# Fitting a nanobody to peroxiredoxin-5

The target, peroxiredoxin-5 from Bruchini: MIDPLELLETMDDIIATGSTLPSIALYEDTPEQKVFLSKTVVGKRVVIVGVPGAFTPDCTTIHLPGYVDHADILKEQGIDEIICISVNDPFVMKAWSTKLKASGKVRMLADTNAEFTLALGLACHLPVLGGVRSRRYSMVVYNEKVVHLKVEVDTSSLKCSLVEALEFPNLNII

The starting binder, a nanobody (VHH) of 114 residues: QVQLVETGGGLVQPGGSLRLSCTASGFTLEYLTITWYRQAPGKQRELVAVIKRNDDKTNYTDSVRGRFTISRDNTKNMVYLQMNSLKPEDTAVYYCNVKGFDSWGQGTQVTVSS

This is the structural model for those sequences.
Amino acid sequence: MIDPLELLETMDDIIATGSTLPSIALYEDTPEQKVFLSKTVVGKRVVIVGVPGAFTPDCTTIHLPGYVDHADILKEQGIDEIICISVNDPFVMKAWSTKLKASGKVRMLADTNAEFTLALGLACHLPVLGGVRSRRYSMVVYNEKVVHLKVEVDTSSLKCSLVEALEFPNLNII
Amino acid sequence: QVQLVETGGGLVQPGGSLRLSCTASGFTLEYLTITWYRQAPGKQRELVAVIKRNDDKTNYTDSVRGRFTISRDNTKNMVYLQMNSLKPEDTAVYYCNVKGFDSWGQGTQVTVSS
Repeated sequence: MIDPLELLETMDDIIATGSTLPSIALYEDTPEQKVFLSKTVVGKRVVIVGVPGAFTPDCTTIHLPGYVDHADILKEQGIDEIICISVNDPFVMKAWSTKLKASGKVRMLADTNAEFTLALGLACHLPVLGGVRSRRYSMVVYNEKVVHLKVEVDTSSLKCSLVEALEFPNLNII
Repeated sequence: QVQLVETGGGLVQPGGSLRLSCTASGFTLEYLTITWYRQAPGKQRELVAVIKRNDDKTNYTDSVRGRFTISRDNTKNMVYLQMNSLKPEDTAVYYCNVKGFDSWGQGTQVTVSS
């Protein structure tokens, strides 16, 4: 007999494909510059990349440079915006954008209180990084709806969320 | 910071009803999967009911199915647990929480006795 409490705890808690994005503020560059991705994605095809933290080694050396380097190709192939979200403050995200030379390539948005990440069901606990952080993922939003979501199995995994693993019609990354 | 607050508990006779409320400051509950737990003295905290983010699908532990109803009112940013046909074994402190949080509120005491 399956324990009823175990069954309840195994309910899917991650945002489903076909869902719209939560209407929760993110911050770009400064605490005064609010961005609502639920509005940003209207009429657009958008790639969203979630990371455990700005300036962390794998995010900074592999994950985000891949998206920065391929940004022009993705945009030629029908992607309107490429957005990175991290549970950090917007000043940290701006500094990280500068280090990665992401301006004009990847928008770097701060989920300062993790509210957006929690609403996606993609939060995790990383105490040495300050508490609640994001799992590593890539997401494609088209016509206001999540059409693909690929989540890494743990924070050290760099496979399905890489730019090379993106899937959508007419994509040619290679 | 997420802060969930439980209210609505009390003393009730067997067969009676109570409605518990879960509120939040600083977070929109509509986007969150909210779970009610309960803990009787000397027992482990157990999951009672869940309401899923966005689509409001619900599930219940077998001992409360058909008697308890979890619901949400997004205009008030509240989640409720309607408890009907209460039994002495429902006596516990009731908590609401978001999966993945490591802090618990004070809870609200429900006591069912004749």

Numbering runs sequentially along each chain and follows no antibody scheme. Everything said here about structure and binding is a model's prediction, with no experiment behind it.

The site includes a target helix bearing E115, L118 and A119, a loop at P22 to I24, a strand at H125, and an N-terminal stretch leading to the acidic D13. The binder's CDR1 lies across the helix and loop, its CDR2 reaches the target's L8 and D13, and its CDR3 meets the target's E9, L118 and H125.

Each round mutates the baseline, the best binder so far, and is judged against it.

## Around the target's D13 and L118

Round 1 tests T33Y in CDR1, where the threonine hydrogen-bonds to target D13. The variant is a poorer predicted binder, and the starting design remains the baseline. It cannot be placed on the target with confidence, so there are no new contacts to read. Possibly a space suited to a small hydroxyl side chain cannot take an aromatic ring.

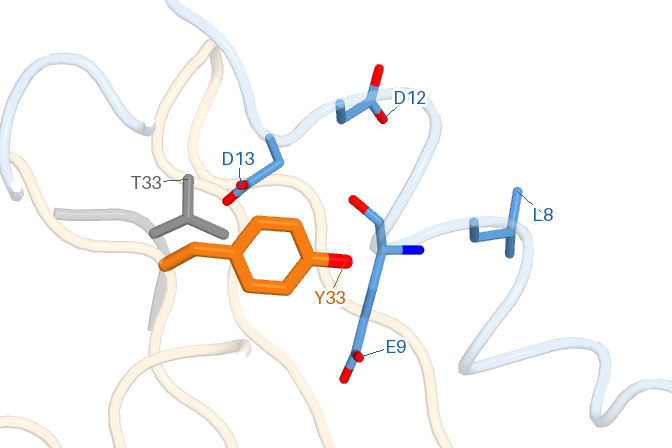
T33Y is shown with target L8, E9, D12 and D13, with the old side chain in gray, the new one in orange and target residues in blue. Throughout, dashed lines are the polar contacts of just the one model drawn; the discussion ignores those that don't recur across predictions.

Round 2 makes Y31W, also in CDR1. The tyrosine rests against target P22, S23, I24 and A119 and hydrogen-bonds to the S23 backbone. The predicted effect is strongly positive, and Y31W enters the baseline.

Tryptophan still covers target P22 to I24 but gives up A119 and the hydrogen bond. Elsewhere, binder V2 meets target N113 and binder D102 engages target V132, while binder T33 loses its bond to target D13. The broader ring probably suits the nonpolar proline and isoleucine, though the distant gains may contribute too.

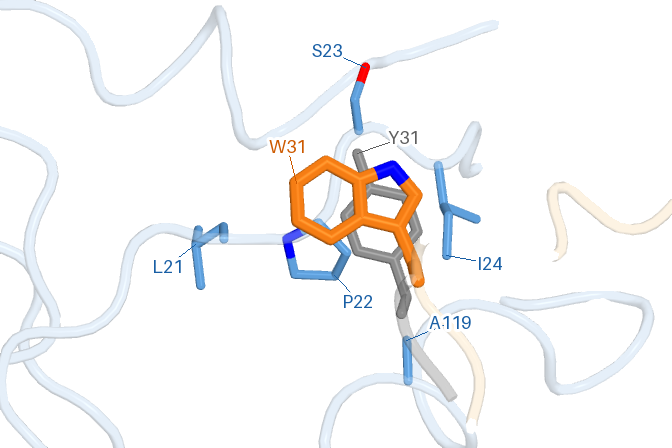
Y31W appears beside target L21, P22, S23, I24 and A119.

Round 3 brings F101Y to CDR3, adding a hydroxyl to a ring that leans on target L118. This design comes out ahead in the prediction, and the mutation is kept. The ring stays on L118, joined by binder V98. Binder T33 regains its bond to target D13, and binder R53 bonds to the backbone of target L120. The hydroxyl has no evident partner, so the benefit may be indirect.

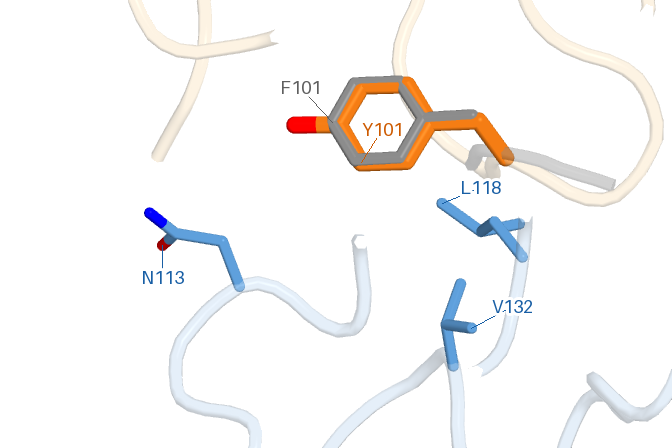
F101Y is drawn with target N113, L118 and V132.

Round 4 swaps neighboring CDR2 residues with K52R/R53K. Binder K52 touches target D13 and bonds to the D12 backbone. Binder R53 contacts target D13 and A119, bonds to the backbones of D13, A119 and L120, and forms a salt bridge with D13. The pair outperforms the baseline in silico, and both mutations carry forward.

R52 preserves the lysine's contacts and adds target M11, which binder K57 now touches too. K53 loses the salt bridge and the L120 bond but retains the rest. Better coverage of the methionine may outweigh those losses, although neither mutation can be credited alone.

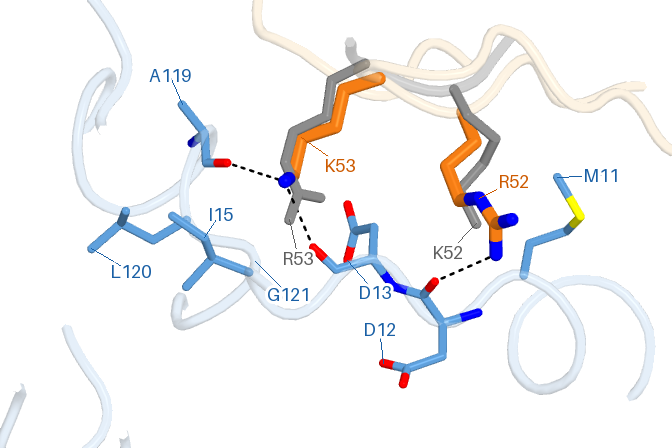
K52R/R53K is shown among target M11, D12, D13, I15, A119, L120 and G121.

## CDR1 and the helix at target E115

Round 5 combines F27L/L32G. Binder F27 sits against target E115, and binder L32 against target L118 and A119. The result is a much poorer predicted binder and is discarded. No reliable bound arrangement emerges. Both side chains shrink, which plausibly strips away packing against the helix, and glycine may also loosen the loop.

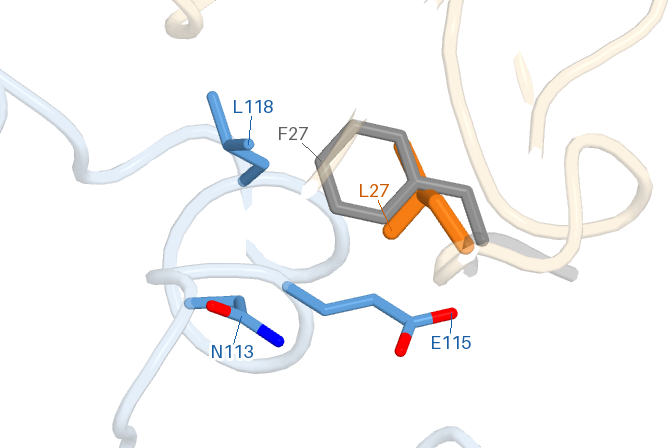
F27L is shown near target N113, E115 and L118, with the variant laid onto the earlier design's pose.

Round 6 changes only the leucine touching target L118 and A119, with L32R. The mutation is predicted to be strongly deleterious, so leucine stays. Again the binder's placement is uncertain. A long, charged side chain is probably costly to bury against two nonpolar residues.

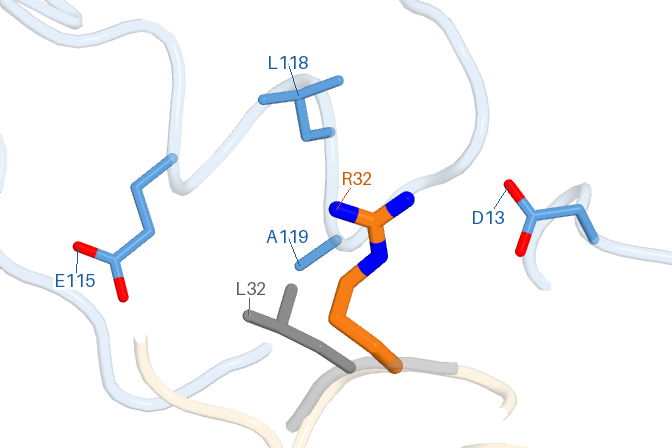
L32R appears with target D13, E115, L118 and A119.

Round 7 introduces G26E/F27P, where the glycine grazes target E115 and the phenylalanine lies against it. The variant falls far behind in the prediction and is dropped. Binder E26 finds no lasting partner, while P27 still touches target E115. The binder also loses the V2 contact with target N113 and the T28 backbone bond to E115. Proline may distort the loop, or the new glutamate may be repelled by E115.

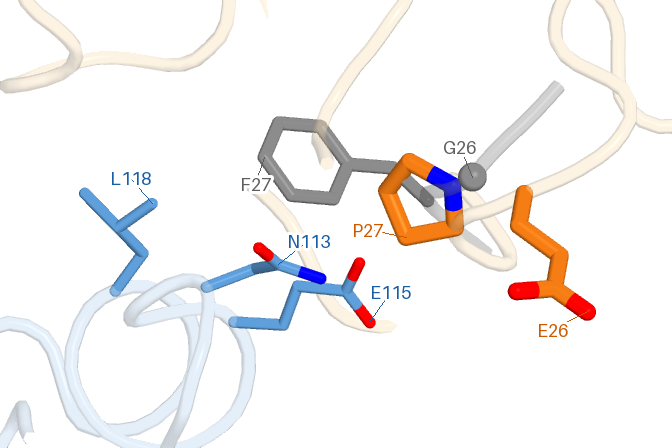
G26E/F27P is drawn alongside target N113, E115 and L118.

## The flanks at target M11 and V132

Round 8 spans CDR2 and CDR3 with V50F/D102I. Binder V50 contacts target M11, while binder D102 touches target V132 and bonds to its backbone. The predicted effect is strongly negative, and neither mutation is kept.

F50 reaches target L8 as well as M11, but I102 leaves V132 and only brushes target L118. The binder shifts, gaining contacts with target L5 and A123 while losing some packing at L7, M11 and D13. The ring's bulk could be responsible, as could the isoleucine side chain's inability to hydrogen-bond.

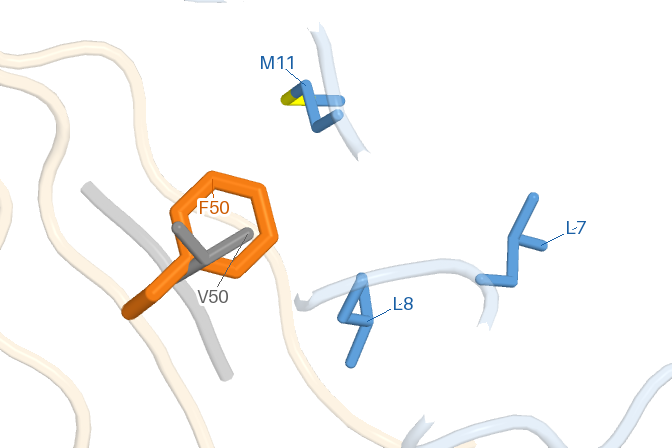
V50F is shown with target L7, L8 and M11.

## Backbone and side-chain contacts along CDR1

Round 9 tries T28I, at a position that bonds to target E115 through its own backbone. It underperforms in silico, leaving the baseline unchanged. The bond survives, and binder D102 even gains a contact with target G131, so the contacts do not explain the result.

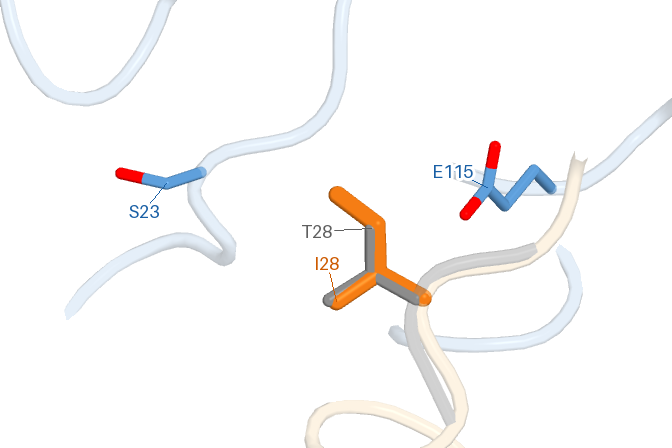
T28I appears next to target S23 and E115.

In round 10, F27Y/T35S alters the ring lying on target E115 and a threonine that skims target L8. The design comes out behind in the prediction and is set aside. Y27 keeps E115 and adds target L118 and a bond to the target's N113 backbone. However, binder N59, K99 and Y101 lose their packing with target M11, L8 and L118, respectively. These scattered losses may outweigh the local gain, and either mutation could cause them.

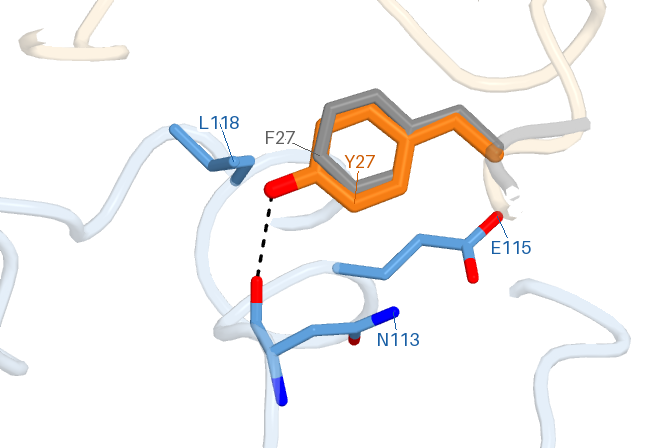
F27Y is drawn with target N113, E115 and L118.

Round 11 makes L32I, replacing the leucine on target L118 and A119 with its isomer. The variant underperforms by a wide margin in silico and is not retained. I32 holds L118 but loses A119. Binder W31 trades target S23 for A119, and binder D102 leaves target V132 for a bond to H125, as binder Y101 picks up V132. Isoleucine branches closer to the backbone, which suggests that shape matters here as well as hydrophobicity.

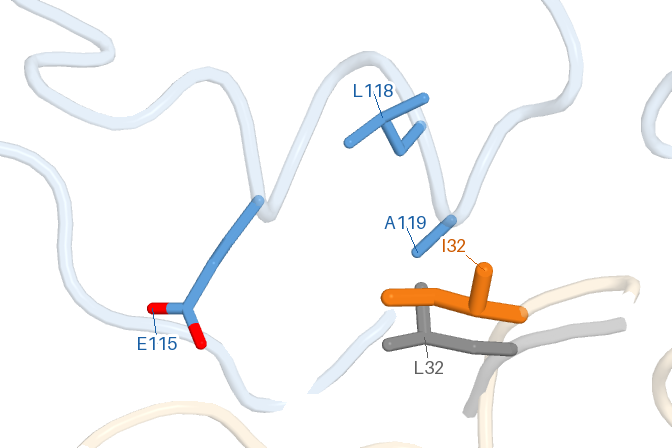
L32I is shown beside target E115, L118 and A119.

Round 12 puts a ring at that same contact with target L118 and A119, using L32Y. The predicted effect is negative, and the baseline keeps leucine. Tyrosine retains both partners, touches target E115 and bonds to its backbone. Meanwhile, binder T28 loses its backbone bond to E115, and binder V2 moves from target N113 to E115. Preserving both nonpolar contacts may explain why tyrosine costs less than isoleucine or arginine, while its bulk may displace its neighbors.

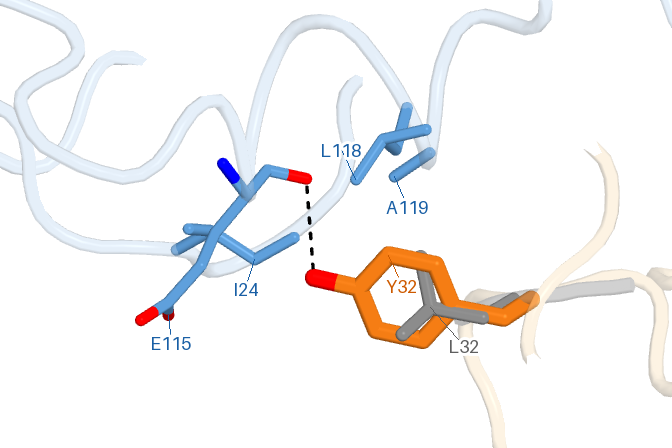
L32Y appears among target I24, E115, L118 and A119.

## The target's N-terminal loops and H125 strand

Round 13 applies V50P/R52D to CDR2. Both original residues touch target M11, and R52 also lies against target D13 and bonds to the D12 backbone. The pair is predicted to be highly deleterious and is discarded.

Neither new residue holds a stable contact. The binder shifts, losing V2 and L47 packing with target N113 and L7, along with the K53 bond to the target's D13 backbone. Aspartate brings negative charge toward two acidic residues, and proline may disturb the binder's backbone, so either could contribute.

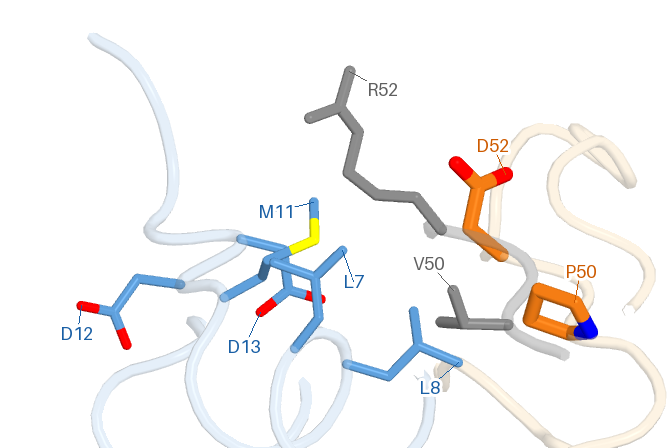
V50P/R52D is shown with target L7, L8, M11, D12 and D13.

Round 14 tests W31V/R52N, at the tryptophan covering target P22 to I24 and the arginine spanning target M11 to D13. This is a poorer predicted binder, so the baseline stands. V31 retains only I24, and N52 scarcely reaches M11. Binder K57 loses target M11, although binder T28 gains a hydrogen bond to target E115. The shorter side chains probably cover too little surface, but their effects cannot be separated.

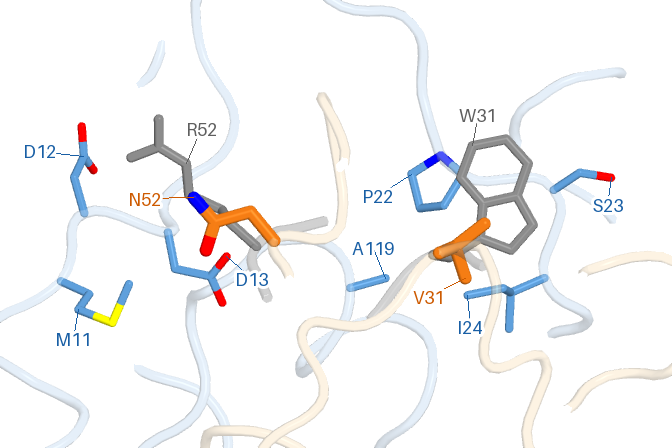
W31V/R52N is drawn with target M11, D12, D13, P22, S23, I24 and A119.

Round 15 replaces two glycines with G26Y/G100H. Binder G26 lightly touches target E115, and G100 in CDR3 bonds through its backbone to target H125. The variant comes out behind in the prediction and is not kept.

Y26 still only grazes E115. H100 loses the backbone bond and makes glancing contacts with target D13, L118, A123 and V132. Binder D102 gains a bond to target H125, while binder K99 loses its packing against target D13. Glycine may permit a close CDR3 approach that histidine hinders, though G26Y could share the cost.

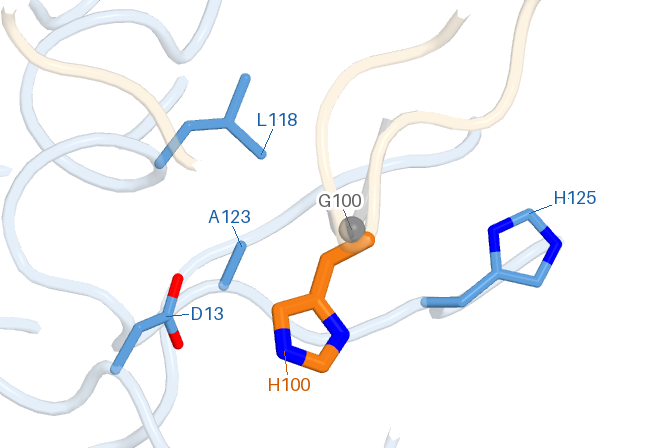
G100H appears with target D13, L118, A123 and H125.

## The interface as a whole

The best design carries Y31W/K52R/R53K/F101Y and is a far better predicted binder than the starting nanobody, with a confidently modelled interface.

Its sequence is: QVQLVETGGGLVQPGGSLRLSCTASGFTLEWLTITWYRQAPGKQRELVAVIRKNDDKTNYTDSVRGRFTISRDNTKNMVYLQMNSLKPEDTAVYYCNVKGYDSWGQGTQVTVSS

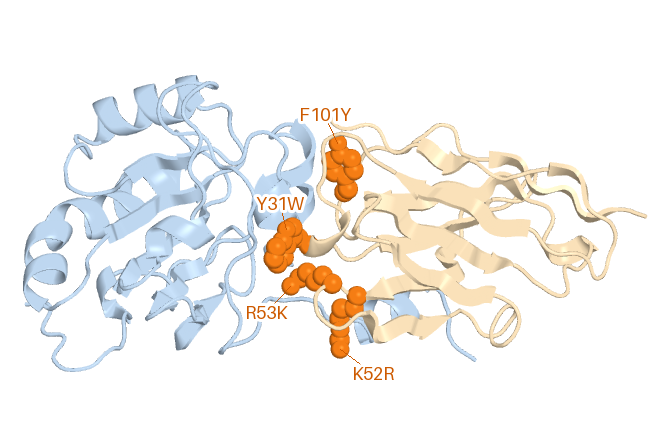
The whole final complex is shown with the target in pale blue, the binder in pale orange and the side chains that differ from the start as orange spheres.

The predictions favor a binder that covers this target's nonpolar patches with well-fitted side chains. That means tryptophan at binder position 31 for target P22 to I24, leucine at 32 for target L118 and A119, and tyrosine at 101 beside target L118. Around target M11 to D13, they favor a small hydroxyl residue at binder position 33 and the basic pair R52 and K53, with binder K99 supplying a salt bridge to D13.

The favored design also keeps binder F27 and T28 on target E115, binder V50 on target M11, and binder G100 and D102 bonded to target H125 and V132. Of these five positions, only T28 is tested alone, so the individual preferences of the others are less certain.

The predictions argue against a bulky ring at binder position 33, isoleucine at 28, and charge, altered branching or extra bulk at 32. Paired mutations also caution against prolines at 27 and 50, shorter side chains at 31 and 52, and new acidic residues facing the target's own. An added contact is best weighed against the whole interface, since several variants gain one locally, lose others elsewhere and end up poorer predicted binders.